Ranking nanobody mutants against a bacterial orphan protein

The target was an orphan protein from bacteria: MKLLHLQLFWYEKHHTLLEMEDLPVLTPTQEQELKEWVKCRRKILSYEAHQQPWVKVNVDGFSSTLHLKPNGTLVEQDLFSEKKLQGLWKVNDGFLFIKVISGEFIVEYQIVGNTQQNIHCGIEYINGRLSTYSKFIQTK

The starting nanobody, numbered sequentially along its chain, was: QLQLVESGGGLVQAGGSLRLSCTASGSTEYMGWFRQGPGKEREFVAVISRSSGSTYYVDSVKGRFTISRDNAKNTLYLQMNSLKSEDTAVYYCAAFDVTSPGDTYWGKGTRVTVSS

Predicted complex (target, then binder):
Amino acid sequence: MKLLHLQLFWYEKHHTLLEMEDLPVLTPTQEQELKEWVKCRRKILSYEAHQQPWVKVNVDGFSSTLHLKPNGTLVEQDLFSEKKLQGLWKVNDGFLFIKVISGEFIVEYQIVGNTQQNIHCGIEYINGRLSTYSKFIQTK
Amino acid sequence: QLQLVESGGGLVQAGGSLRLSCTASGSTEYMGWFRQGPGKEREFVAVISRSSGSTYYVDSVKGRFTISRDNAKNTLYLQMNSLKSEDTAVYYCAAFDVTSPGDTYWGKGTRVTVSS
């Protein structure tokens, strides 16, 4: 069982973001629901991650673009401003990890692929603290 | 749950215009357009937010396509100008909220054919 899968599944079922350390032991019914949820997930591969811009959308109606480069760098640009943030990305165990610098803050996105569509889900951390759930559009 | 119905597709000559519509049975924070050309995978075209009206377009359509929405009517539009043969595709309406459980809602698509 992947903790990131459990964390995202828990949010989608209960609308509560929990730190990985606080994730509950699932009931048998919840374990079955998780198995069905996981069937709709897929691995993101490094070669696909940088083939197109991504659009991050979050609960507040704010959006940004993520331009990933083959060398593991990226630029994030807020769709409401001209600010550009620099960052790094990698794929590990089929999850896409992104870190960007926003002034004094380090923001991290942890992204899980969707098998049937180019709209994926992920969790955001700010300075190592759990922040929010977001969706990530893979534009190609 | 949420129903999306696209309309406005058709046959048009290159350089022409079409306006697509998508009527939703309810409201979501994000709505957008995707398209699937012959022999190609579905690709993103444009997205718009309800609360801010913020938009984003794929580079190949910037300056030619305009996404808009009428929140009172739960209707999404795509104004397509200066159409090219490479714009030939089935266009799909998508609707989603970030806070809601589950996946994106999709329409069945409307076909756009751009003749040379």

All effects on binding were predicted from computer-built structures of the complex, and nothing was measured.

The first mutant, E29D, ranked worse than the starting design, which was kept. Neither nanobody could be placed reliably on the target, so no contacts explained the cost of shortening this acidic side chain.

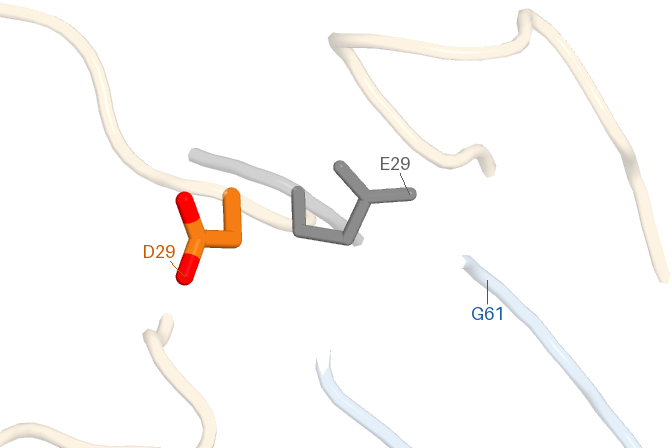
E29D beside target Gly61, with the old side chain in gray, the new one in orange and the target in blue. Only one of the repeated predictions is pictured each time, with dashes for its possible hydrogen bonds; a bond that most other predictions lack is treated as absent in the text.

T104S ranked better and became the best design so far. The nanobody now took up a defined position, with the backbone of its Ser104 hydrogen-bonded to target Gln117. Serine lacks threonine's methyl group and may have fitted more easily, although the start offered no dependable structure for comparison.

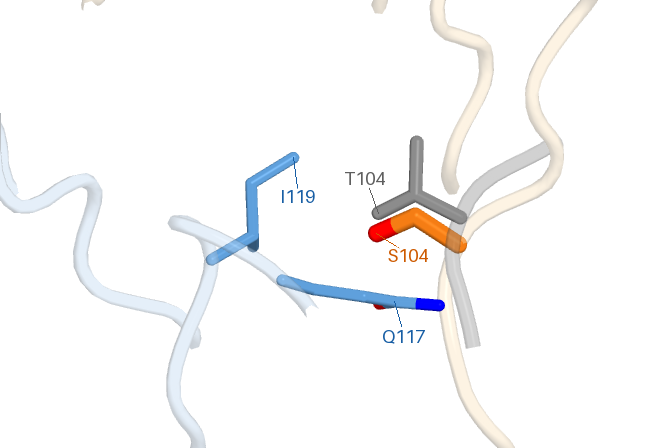
T104S with target Gln117 and Ile119.

With Y56V, the modelled interface improved, and the mutation was carried forward alongside T104S. Binder Tyr56 had rested against target Val55, Thr65 and Leu79. Valine gave up Thr65 but kept the hydrophobic partners, and binder Phe44 now reached Val55 too. A compact nonpolar side chain may have let the surfaces settle together better.

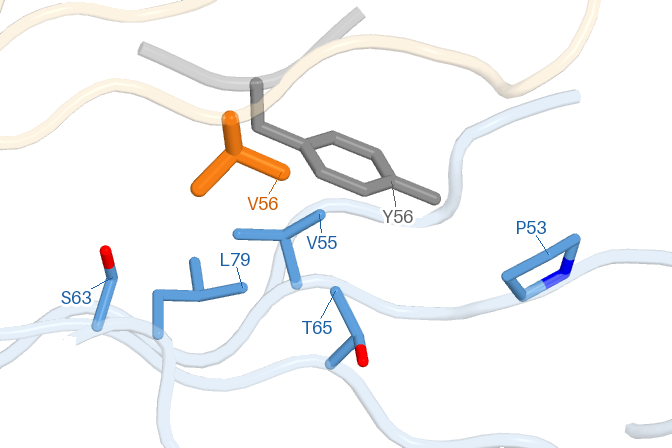
Y56V among target Pro53, Val55, Ser63, Thr65 and Leu79.

Y30A was expected to reduce affinity sharply. Binder Tyr30 had lain against target Val57 and Gly61 while hydrogen-bonding to the backbone of Asn58, Gly61 and Phe62. Alanine has neither the ring nor the hydroxyl, which probably explained why no reliable complex emerged.

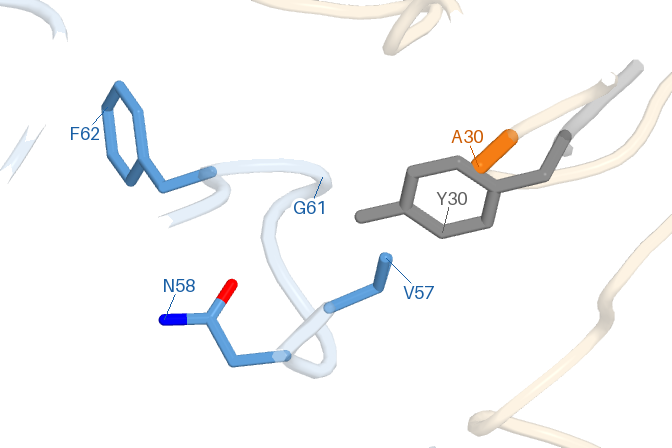
Y30A with target Val57, Asn58, Gly61 and Phe62.

The S52F mutant ranked far worse than the best design so far. Binder Ser52 had formed a hydrogen bond to the backbone of target Gly61 and touched Phe80. With phenylalanine, the binding position became uncertain, suggesting that a small polar group suited this spot better than a large ring, despite the aromatic neighbour.

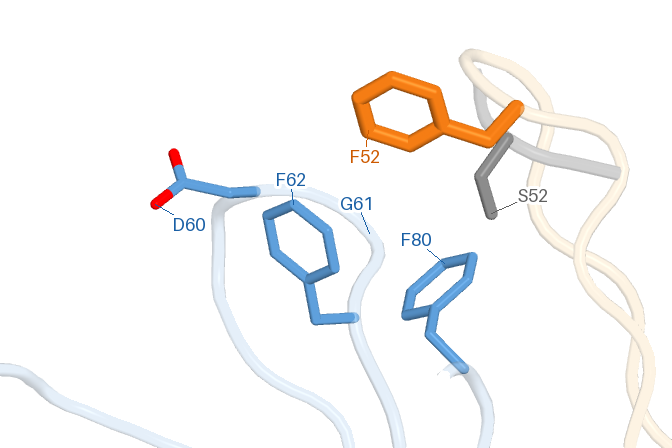
S52F near target Asp60, Gly61, Phe62 and Phe80.

D103Q made the modelled interface deteriorate severely. Binder Asp103 had been hydrogen-bonded to target Asn114, and the mutant had no dependable placement. Glutamine can also form hydrogen bonds, so its extra length or missing charge may have been the problem.

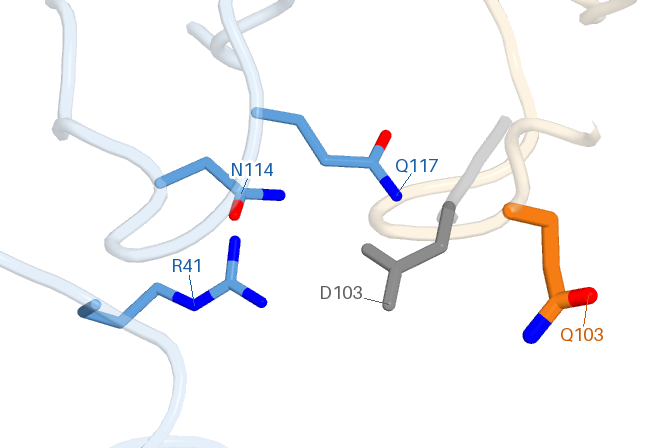
D103Q laid onto the earlier design's pose, with target Arg41, Asn114 and Gln117.

Together, S49R and S104M ranked far worse. Binder Ser49 had sat against target Gly61 and bonded to its backbone, while binder Ser104 had hydrogen-bonded to target Gln117 through both backbone and side chain. The longer replacements may have crowded these sites, but the resulting loss of a defined complex could not be assigned to either one.

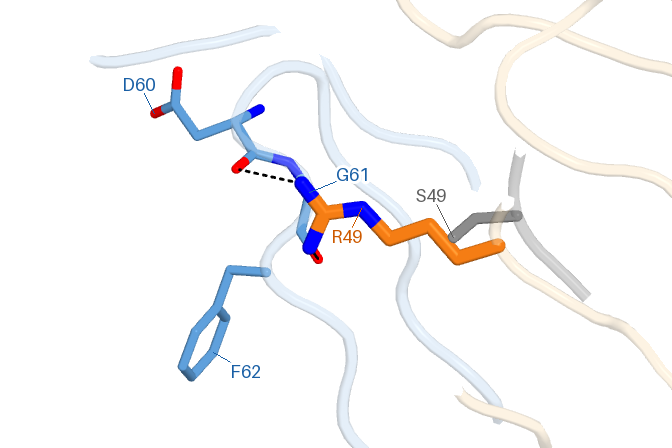
S49R beside target Asp60, Gly61 and Phe62.

For D97W, a large reduction in affinity was expected. Binder Asp97 had used its backbone to hydrogen-bond to target Lys135. Tryptophan could in principle keep such a bond, yet the mutant found no convincing position, perhaps because the bulky ring disturbed the loop presenting that backbone.

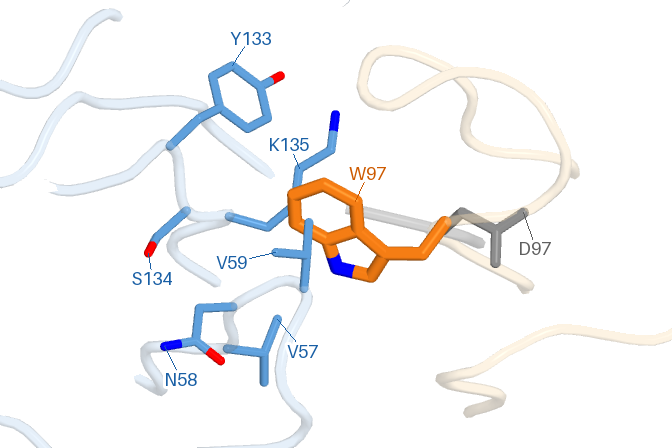
D97W with target Val57, Asn58, Val59, Tyr133, Ser134 and Lys135.

F96G ranked far worse. Binder Phe96 had made a hydrophobic contact with target Ile119, and without it the complex was poorly defined. Glycine removes the nonpolar surface and makes the backbone more flexible, and either effect could have contributed.

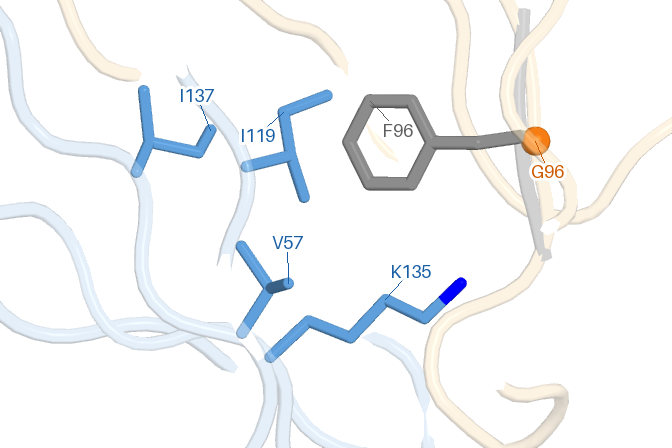
F96G laid onto the earlier design's pose, with target Val57, Ile119, Lys135 and Ile137.

When V98F was combined with D103H, the modelled interface deteriorated greatly, leaving no trustworthy arrangement. Binder Val98 had nestled among target Val57, Asn58, Val59, Tyr133 and Ser134, where phenylalanine may have been too large. Histidine also replaced the aspartate that bonded to target Asn114, so the two effects could not be separated.

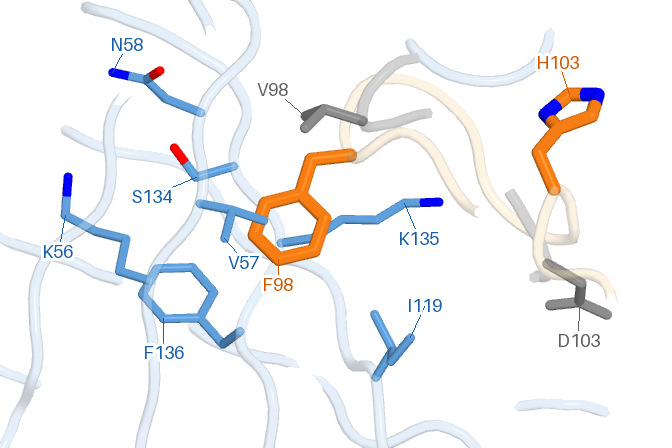
The V98F and D103H mutant laid onto the earlier design's pose, with target Lys56, Val57, Asn58, Ile119, Ser134, Lys135 and Phe136.

E29I was expected to reduce affinity. Binder Glu29 had only grazed target Asp60 and Gly61, and isoleucine likewise just brushed Val59 and Gly61. Elsewhere, binder Phe34 lost contact with target Asn118. The hydrophobic side chain apparently gained little here, and the best design so far still carried only Y56V and T104S.

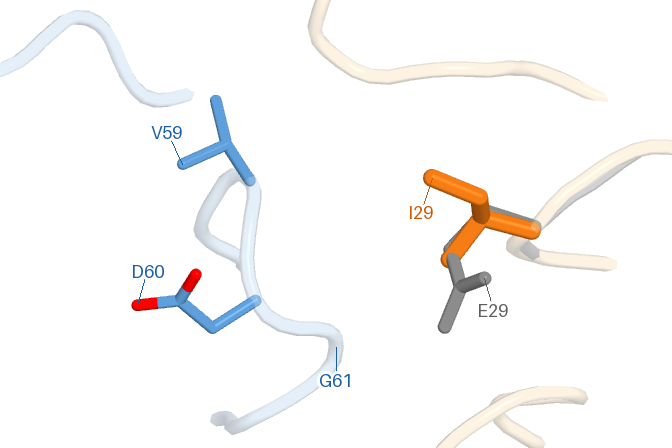
E29I near target Val59, Asp60 and Gly61.

S51A with S104D was expected to enhance affinity greatly, and both were carried forward. Binder Asp104 lay against target Gln117 and formed a salt bridge with Lys135, in place of serine's hydrogen bonds to Gln117. Binder Ser51 had bonded to the backbone of target Asp60, whereas alanine made no lasting contact. Elsewhere, binder Phe96 gained contact with target Lys135, and the backbones of binder Val98 and Thr99 gained hydrogen bonds to target Tyr11, although Val98 lost touch with target Val57. The new charge pair was a plausible source of the gain, but neither mutation was tested alone.

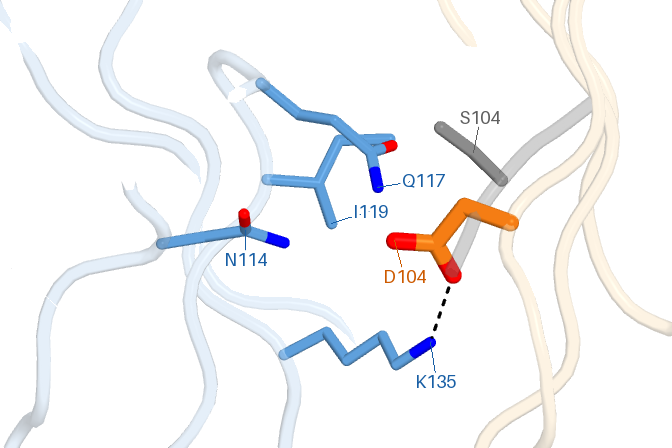
S104D with target Asn114, Gln117, Ile119 and Lys135.

The mutant carrying Y30L and T99W ranked far worse than the new best design so far and could not be positioned with confidence. Leucine lacks the hydroxyl with which binder Tyr30 had bonded to the backbone of target Asn58 and Gly61. Tryptophan may also have upset the backbone bond from binder Thr99 to target Tyr11, so either mutation could have been responsible.

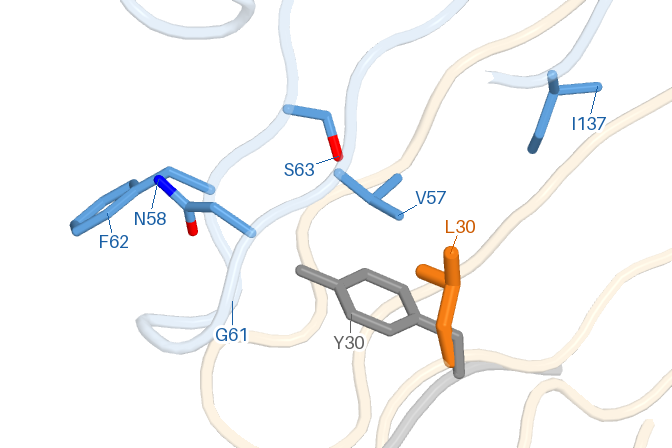
Y30L laid onto the earlier design's pose, with target Val57, Asn58, Gly61, Phe62, Ser63 and Ile137.

Pairing S100I with D104V caused the modelled interface to deteriorate sharply. Binder Ser100 had touched target His15, and binder Asp104 had engaged target Gln117 and Lys135. Valine cannot form a salt bridge, which may have contributed to the lack of a well-defined complex, though this pair alone could not establish that.

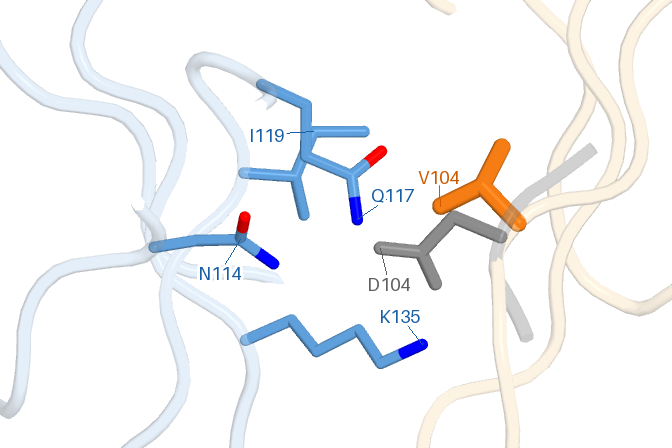
D104V with target Asn114, Gln117, Ile119 and Lys135.

P101H was expected to reduce affinity substantially. Binder Pro101 had fitted against target Tyr11, Glu12 and Tyr133, whereas histidine only skimmed Glu12 and His15. The backbone bonds from binder Val98 and Thr99 to target Tyr11 disappeared, although Val98 regained target Val57. Proline's rigid ring probably both supplied a surface for the tyrosines and held the loop in shape.

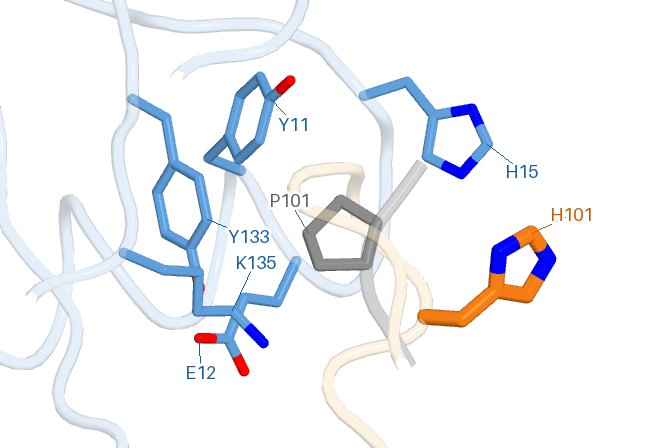
P101H among target Tyr11, Glu12, His15, Tyr133 and Lys135.

Y30L combined with V56I ranked far worse and gave no reliable placement. The hydrogen bonds from binder Tyr30 to the target backbone were again impossible, while isoleucine added bulk where binder Val56 had met target Val55 and Leu79. The earlier Y30A result made the tyrosine's loss the likelier cause, without ruling out V56I.

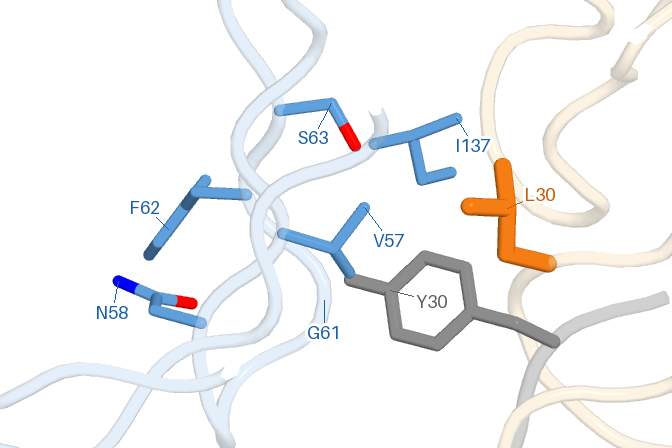
Y30L with target Val57, Asn58, Gly61, Phe62, Ser63 and Ile137.

On its own, S100I ranked worse and was not kept. Both serine and isoleucine touched target His15, so the contacts did not explain the decline. It was milder than that of S100I with D104V, however, implying that replacing binder Asp104 had added to the damage in that pair.

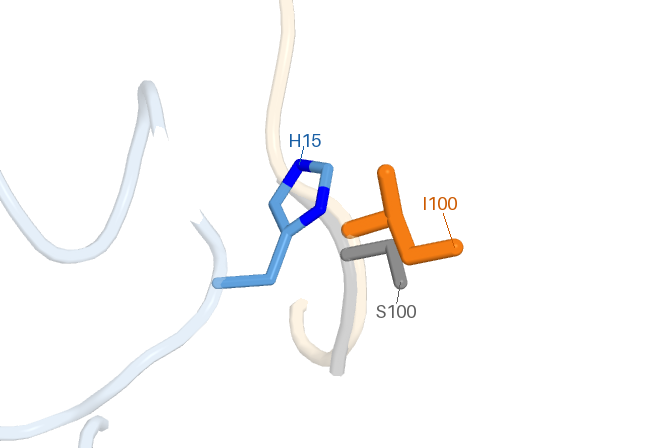
S100I beside target His15.

The best design overall carried S51A, Y56V and T104D, with the aspartate reached by way of serine. It ranked far better than the start and had a confidently predicted interface.

Its sequence was: QLQLVESGGGLVQAGGSLRLSCTASGSTEYMGWFRQGPGKEREFVAVISRASGSTVYVDSVKGRFTISRDNAKNTLYLQMNSLKSEDTAVYYCAAFDVTSPGDDYWGKGTRVTVSS

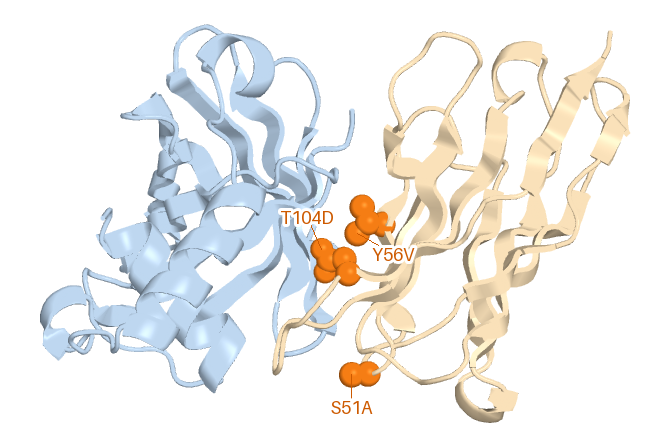
The whole final complex, with the target in pale blue, the binder in pale orange and the side chains changed by S51A, Y56V and T104D as orange spheres.

Against this target, the predictions favored a binder that paired hydrophobic packing with hydrogen bonds to the backbone around target Gly61. That region suited tyrosine at binder position 30, with both ring and hydroxyl, and small serines at 49, 52 and 54, although only Ser52 among those serines was tested alone. Compact Val56 suited target Val55 and Leu79, while aromatic Phe96 covered target Val57, Ile119 and Lys135. Binder Phe34, Arg42, Glu43, Phe44 and Trp106 extended the interface over the target stretches from Gln117 to Ile119 and from Ile137 to Lys140, but were never varied.

In the binder's long loop, the predictions favored an aspartate at 104 within reach of target Lys135, a modestly sized valine at 98, and proline at 101 against target Tyr11 and Tyr133, with the backbone from 97 to 99 placed for hydrogen bonding. They also favored keeping Glu29, Asp97, Ser100 and Asp103, even though the final contacts did not fully explain why. They disfavored large rings at 52 or 97, isoleucine at 29 or 100, and removal of the aromatic side chains at 30 and 96, the proline at 101 or the negative charge at 104.